# Fitting a minibinder to holo-[acyl-carrier-protein] synthase

This site on holo-[acyl-carrier-protein] synthase, from a SAR116 cluster bacterium, posed a problem of mixed chemistry. Aromatic rings lay among arginines, a lysine and a glutamate, so a binder had to cover greasy surface while accommodating charges of both signs. All structures and binding effects described here were inferred by computation, and none was observed experimentally.

Target sequence: MIVGIGTDLCDIRRIEQARSRFPLNFDKKILTYREREELSARSEKNAYVAKRFAAKEALYKAFHFSDQNSLGWQQAEILNQGKKGAPIVHLYGNCLSKFNQQLAVGQTGAIHLSLTDEYPYVMAYVILEKISKT

Starting binder, 69 residues: SSDYSMILLLDPNGNEHEFDDFDELFDYLEKEGIDDFEVIEKIVDTLEENGKVEIEVAKGSVLRIEYRR

Here is the predicted structure of the unmutated complex.
């Protein structure tokens, strides 16, 4: 059962400007340590950062929690880990706890992420679903 | 000639803080509890546009920031 849908459109040029203005802090705020390790190996660095930015914004929108100020940028992590195919989403901290709070006993949660880009834009799509064991 | 700090901040207790760039200002604001990136980005936008900004961080407590080019 689908329980949340989120999308975000990100302009890579906005990311480039933010990274230029905060050359030490923007990447550290938006990306986890492991995401920054992946970034260091990329030639199209602004596109990589824009994809993570859009994915985390889409994920936040999919959660539907109106009483939280924001989901933490460090509490969601999107990694390729050198593999082809869709990146893997990891949740930590309060973000993980809130996702788990929506699950009844015997349910598991799934997060589906799709990323696409055509310069200068990146689009992220997130679907949250609950799966009941049977 | 380039020893002047670009950013001067006056805290609610009357102490002055100086920063050489927006990254140092970012670090200060985060320590003071202003840790939403979009909020910090708007503060910096205002500084670049108007040269100054006031931020209320608690009831009756204001940060005053000036930016010199």
């Amino acid at each position: 059962m689908i329980v949340g849908i989120g999308t975000d459109l990100c302009d890579i040029r906005r990311i480039e400007q933010a990274r230029s203005r905060f050359p030490l802090n923007f990447d550290k705020k938006i990306l986890t340590y492991r995401e920054r390790e992946e970034l260091s190996a990329r030639s199209e660095k602004n596109a990589y950062v824009a994809k993570r930015f859009a994915a985390k914004e889409a994920l936040y929108k999919a959660f539907h929690f109106s009483d939280q100020n924001s989901l933490g940028w460090q509490q969601a992590e999107i990694l390729n880990q050198g593999k082809k195919g869709a990146p893997i989403v990891h949740l930590y901290g309060n973000c993980l706890s809130k996702f788990n709070q929506q699950l009844a006993v015997g349910q598991t949660g799934a997060i589906h992420l799709s990323l696409t880009d055509e310069y200068p834009y990146v689009m992220a799509y997130v679907i949250l679903e609950k799966i009941s064991k049977t | 000639s380039s020893d002047y700090s670009m950013i001067l901040l006056l805290d609610p207790n009357g102490n002055e803080h100086e920063f050489d760039d927006f990254d140092e200002l970012f670090d200060y604001l985060e320590k003071e509890g202003i840790d939403d990136f979009e909020v910090i980005e708007k503060i910096v936008d205002t500084l670049e546009e108007n040269g100054k900004v006031e931020i209320e961080v608690a009831k009756g407590s204001v940060l005053r920031i000036e930016y010199r080019r």

The binder faced the target with two helices and the loop between them. Each trial mutated the reference, meaning the best binder so far, which was initially the starting design.

## 1. D35Q + V44G

Applied to the reference, D35Q + V44G was predicted to disfavor binding strongly. Binder D35, in the loop, had made a backbone hydrogen bond to target K29, while V44, in helix 2, had rested against target R21 and F22. The variant could not be placed reliably. Glycine removes a packing surface and tends to destabilize helices, but either mutation could have been responsible.

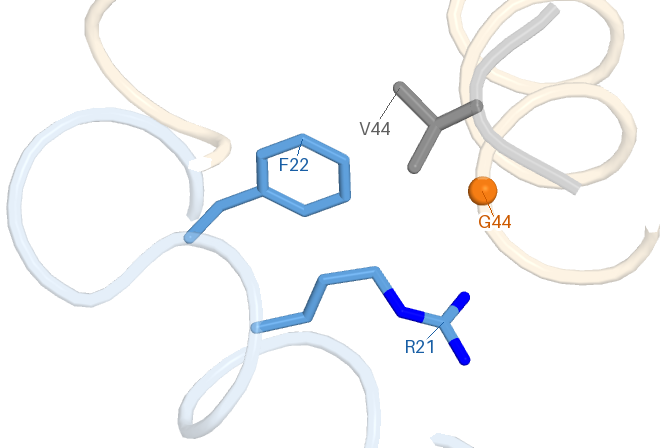
V44G beside target R21 and F22, with the old side chain in gray, the new in orange and target residues in blue. Here and below, any dashes link polar atoms that lie close in one sampled model; the discussion ignores those that don't recur across predictions.

## 2. F26E + E41F

Next to the reference, the F26E + E41F variant was predicted to bind far worse. Binder F26, in helix 1, had lain against target F22, N25 and K29, and E41, in helix 2, had formed a salt bridge with target R14. No dependable arrangement emerged. Putting a charge where a ring had packed was plausibly costly, although the salt bridge was sacrificed too.

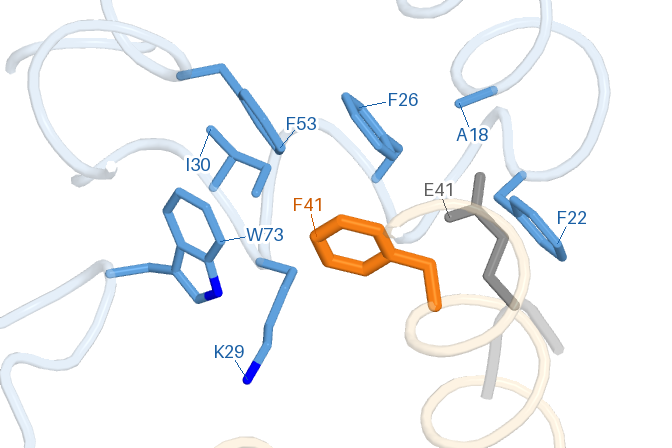
E41F with target A18, F22, F26, K29, I30, F53 and W73.

## 3. D23Y + F26L

In this model, D23Y + F26L appeared to leave the binder much worse at binding the target. Binder D23, in helix 1, had hydrogen-bonded to the backbone of target L24 and N25. A small carboxylate suits exposed backbone NH groups, and bulky tyrosine probably could not imitate it. Leucine also shrank the neighboring packing surface, and the variant's position was uncertain.

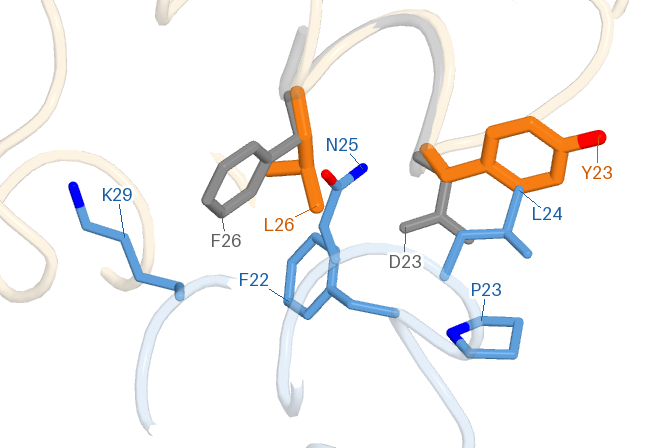
D23Y + F26L overlaid on the reference pose, with target F22, P23, L24, N25 and K29.

## 4. D23F + E48D

D23F + E48D was computed to disfavor binding heavily. Phenylalanine offered no side-chain hydrogen bonds to replace those of binder D23, while E48D shortened a helix 2 partner of target R21. Without a trustworthy pose, the two effects could not be separated.

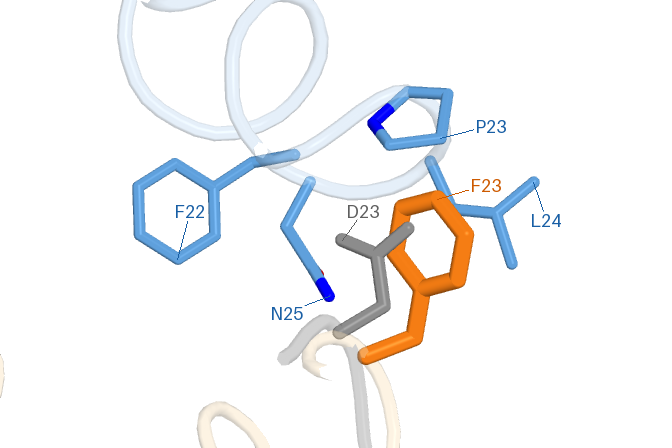
D23F overlaid on the reference pose, with target F22, P23, L24 and N25.

## 5. D23P + F37I

Compared with the reference, the D23P + F37I variant was expected to bind far worse. Proline lacks both the carboxylate and the backbone NH of binder D23. F37I removed a helix 2 ring that had touched target F22 and F26. The model found no convincing fit, again with D23 replaced.

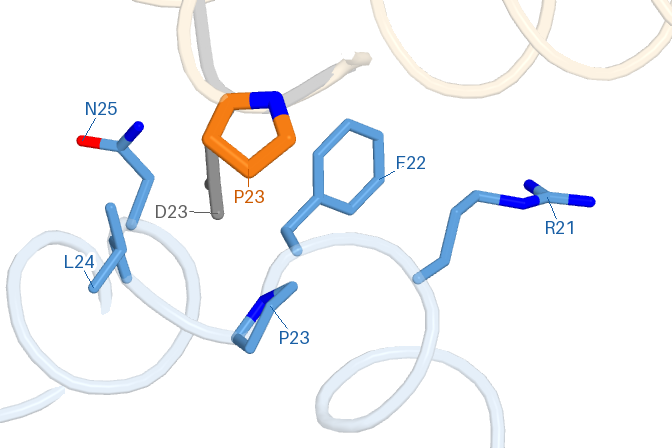
D23P overlaid on the reference pose, with target R21, F22, P23, L24 and N25.

## 6. I40V + E48D

In this model, I40V + E48D appeared to leave binding about unchanged, and the reference was kept. In helix 2, V40 still touched target F22 and D48 still paired with target R21. Binder F37 gained contact with target N25, while V44 lost target F22. This tolerance of E48D pointed to D23F as the likelier culprit in trial 4.

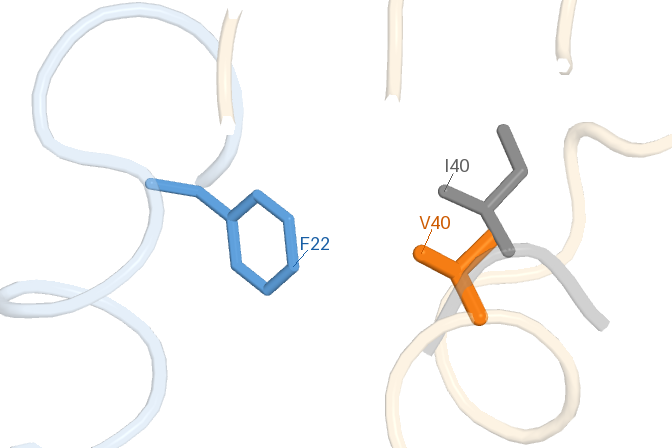
I40V beside target F22.

## 7. D23I + F26L + D27H + D45E

Applied to the reference, D23I + F26L + D27H + D45E was predicted to disfavor binding severely. Binder D23, F26 and D27 had all engaged target N25, the last through a hydrogen bond, and D45 had paired with target R21. The variant had no credible placement. Disruption around target N25 was a reasonable suspect, though no mutation was isolated.

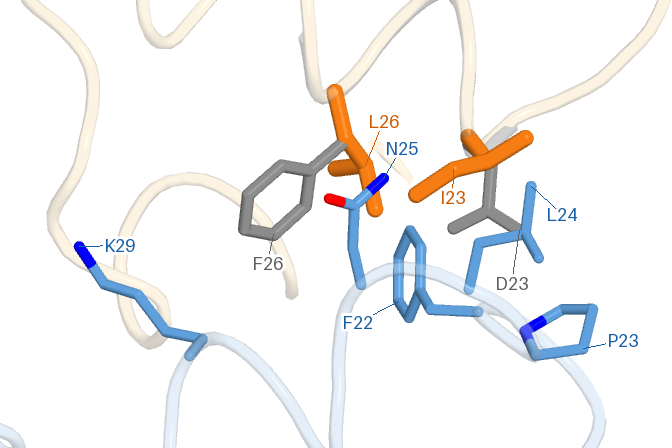
D23I and F26L overlaid on the reference pose, with target F22, P23, L24, N25 and K29.

## 8. F37V + E48W

Next to the reference, the F37V + E48W variant was modelled as binding far worse. Valine reduced the side chain facing target F22 and F26, and tryptophan replaced an acid paired with target R21. The complex was too uncertain to show which mattered.

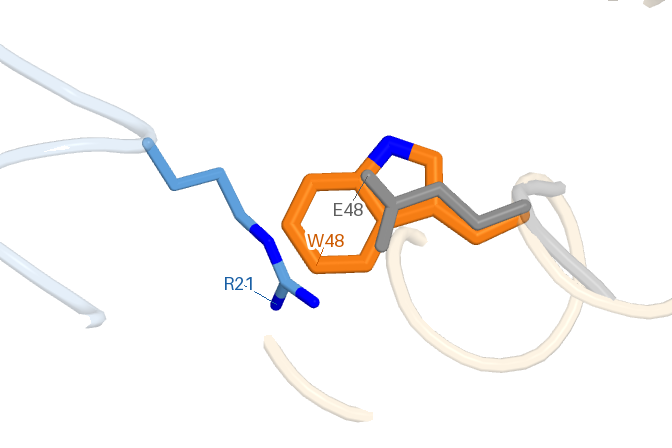
E48W overlaid on the reference pose, beside target R21.

## 9. E38S + D45F

In this model, E38S + D45F appeared to leave the binder worse at binding. In helix 2, serine removed a negative charge near target E57 but made no lasting contact. F45 gave up the salt bridge to target R21 without finding another partner. Binder F22 gained contact with target R21, yet this and the relieved repulsion apparently did not compensate.

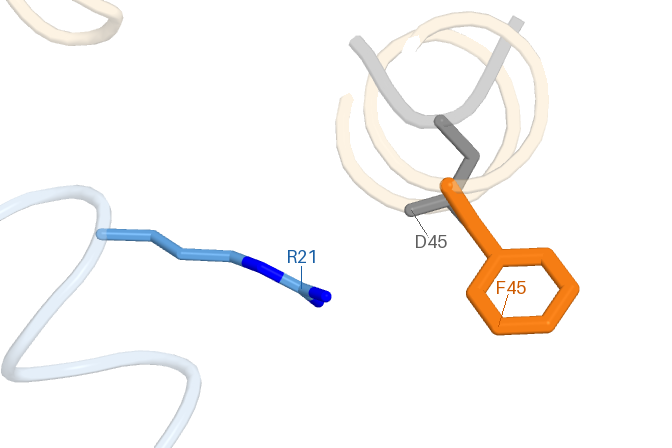
D45F beside target R21.

## 10. F37V + D45E

F37V + D45E was predicted to favor binding, and the variant became the reference. Binder V37 left target F22, kept target F26 and gained target K29, I30 and W73, suggesting that a compact hydrophobe fitted this patch better than a ring. E45 preserved the salt bridge to target R21. Since F37V had also appeared in trial 8, its outcome evidently depended on the accompanying mutation, which cast suspicion on E48W.

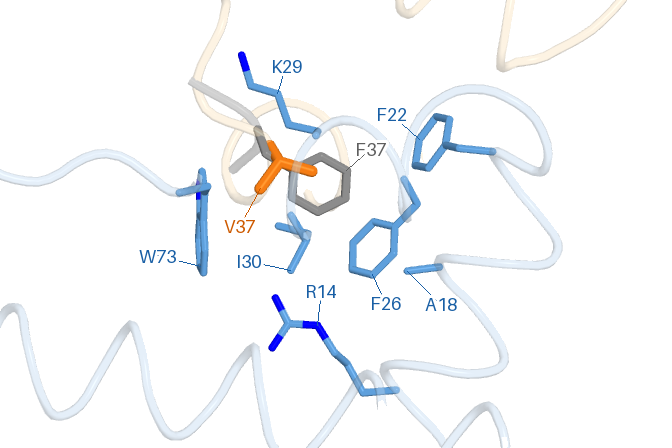
F37V with target R14, A18, F22, F26, K29, I30 and W73.

## 11. F26M + D35T

Against the new reference, the F26M + D35T variant was predicted to bind worse. Binder M26 still touched target F22 and N25 but no longer target K29. T35 lost the backbone hydrogen bond and only grazed that lysine. Both mutations thus loosened the hold on target K29, a plausible source of the decline.

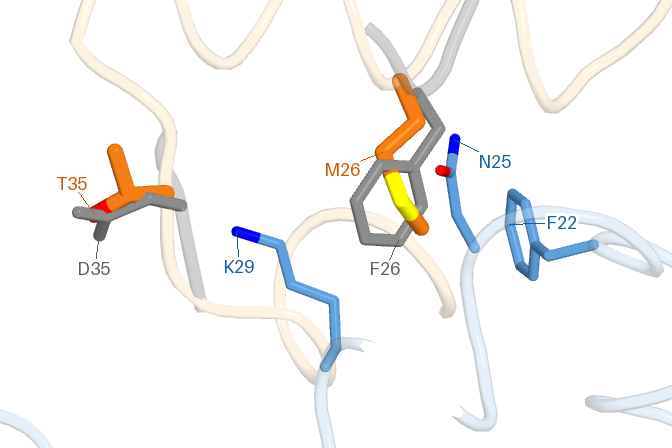
F26M + D35T with target F22, N25 and K29.

## 12. E38H + E41M

In this model, E38H + E41M appeared to leave the binder better at binding, and both mutations were carried forward. Both glutamates had paired with target R14, but E38 had also sat near the like-charged target E57. Histidine hydrogen-bonded to that acid and kept contact with target F53. M41 lay against target R14, A18 and F26.

Binder E45 took over the salt bridge to target R14, and E48 added packing against target R21. The pair plausibly relieved repulsion and covered nonpolar surface while the arginines stayed partnered.

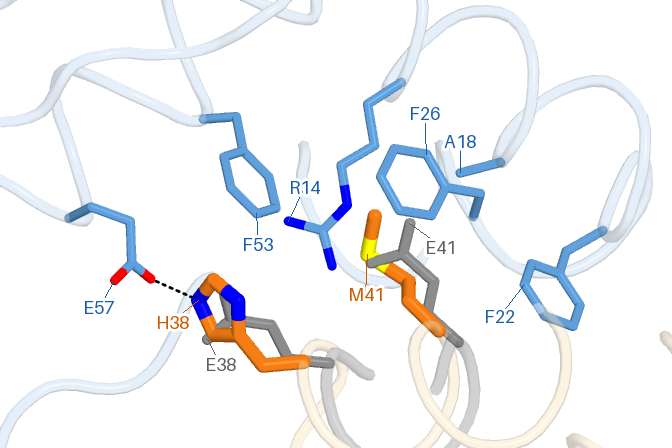
E38H + E41M with target R14, A18, F22, F26, F53 and E57.

## 13. E30Q + E45H

Applied to the reference, E30Q + E45H was computed to disfavor binding. In helix 1, Q30 reduced a salt bridge with target K29 to a hydrogen bond. H45 lost the pairing with target R14 and merely brushed target R21, while binder M41 lost target F26. Removing acids opposite these basic residues probably contributed.

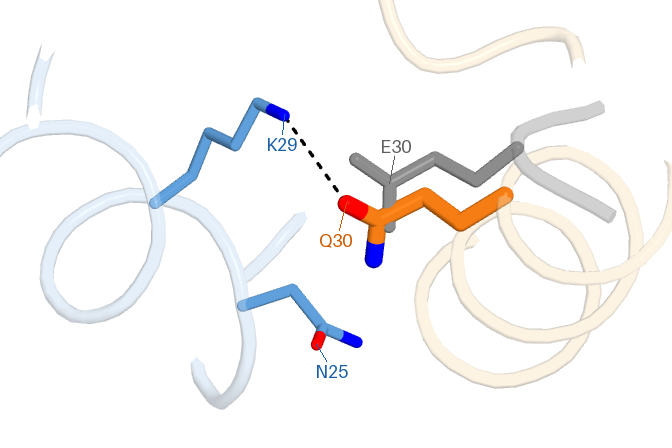
E30Q with target N25 and K29.

## 14. E32Q + D35P

Next to the reference, the E32Q + D35P variant was expected to bind worse. Binder position 32, in helix 1, made no stable contact before or after. P35 retained the backbone hydrogen bond to target K29, but binder V37 lost contact with that lysine. Altered loop geometry or reduced negative charge might have mattered, though the contacts explained little.

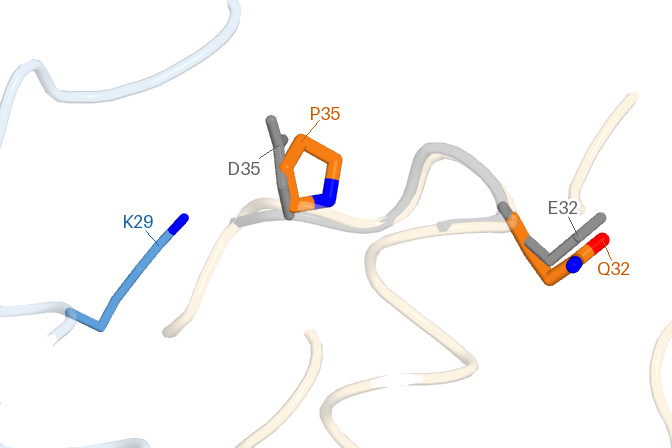
E32Q + D35P with target K29.

## 15. S2D + F26W + V44A + I55V

In this model, S2D + F26W + V44A + I55V appeared to leave the binder better at binding, and all four entered the reference. Binder W26 kept target F22, N25 and K29 and also reached target F26. A44 retained target F22 but lost target R21. Position 2, in a loop, and position 55, in a strand, made no persistent contact.

Binder M41 gained target F53 and E45 packed against target R14, while D23 lost target P23 and V37 lost target F26. The broader ring of tryptophan offered an attractive explanation, but it was never tested alone.

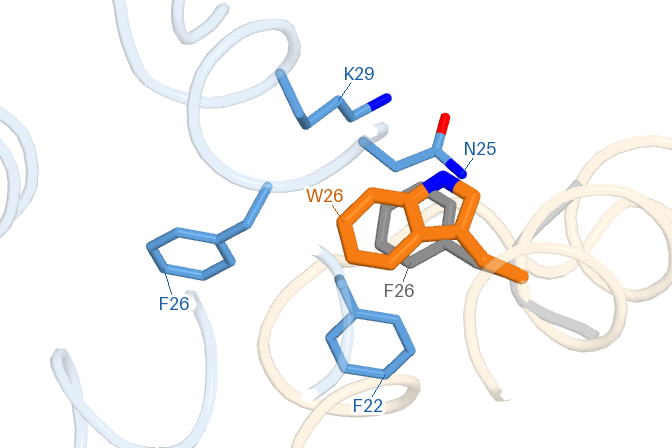
F26W with target F22, N25, F26 and K29.

## 16. V37T + E45A

V37T + E45A was predicted to disfavor binding. Binder T37 kept target I30 and W73, even hydrogen-bonding to the latter, but lost target K29. A45 gave up both packing and charge pairing with target R14 and scarcely reached target R21. The new hydrogen bond and added packing between binder D23 and target N25 apparently fell short of these losses.

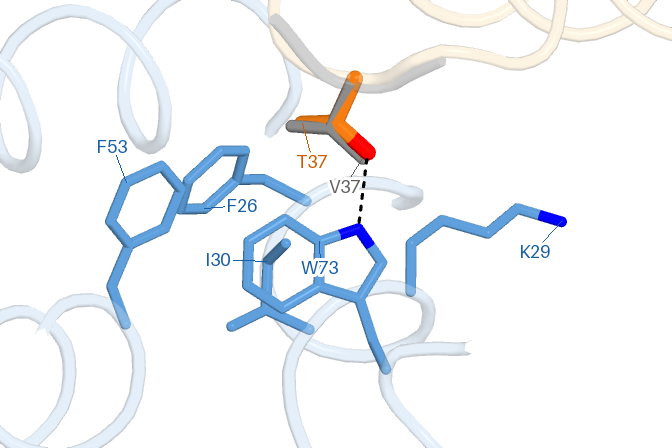
V37T with target F26, K29, I30, F53 and W73.

## 17. E16V + V53T

The E16V + V53T variant was predicted to bind about as well as the reference, which was retained. Both positions lay in binder strands and made no sustained target contact before or after. Binder E45 lost some packing against target R14, with little apparent consequence.

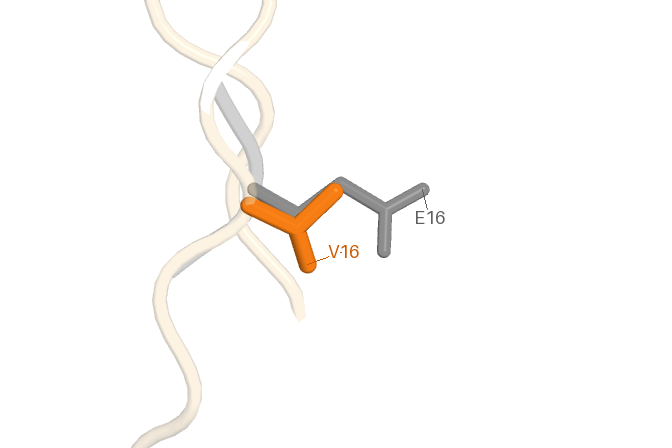
E16V, with no target residue close enough to be drawn.

## The resulting design

The best design came from trial 15 and carried S2D + F26W + F37V + E38H + E41M + V44A + D45E + I55V. It was predicted to bind far better than the start, with a confidently modelled interface.

Final binder: SDDYSMILLLDPNGNEHEFDDFDELWDYLEKEGIDDVHVIMKIAETLEENGKVEVEVAKGSVLRIEYRR

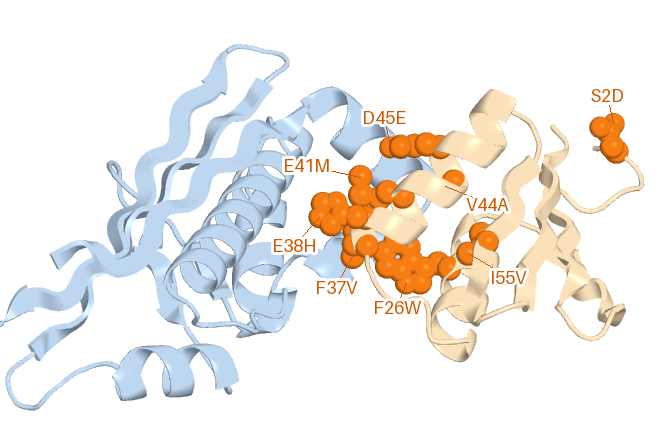
The final complex, with the target pale blue, the binder pale orange and side chains differing from the start as orange spheres.

## What this target wants

In binder helix 1, the predictions favored D23 against the backbone of target L24 and N25, supported by D27, and a large aromatic at position 26. Binder F22, I40 and A44 completed the packing around target F22. In helix 2, they favored compact, nonpolar V37 against target I30 and W73, a hydrogen-bonding histidine at 38 facing target E57, and flexible, hydrophobic M41 against target A18, F26 and F53. Acids at binder positions 30, 45 and 48 matched target K29, R14 and R21, respectively.

The predictions argued against replacing binder D23 or D35, shrinking position 26, putting glycine at 44 or removing those three acids. Because mutations always came in combination, these preferences were better supported as a pattern than as individual effects.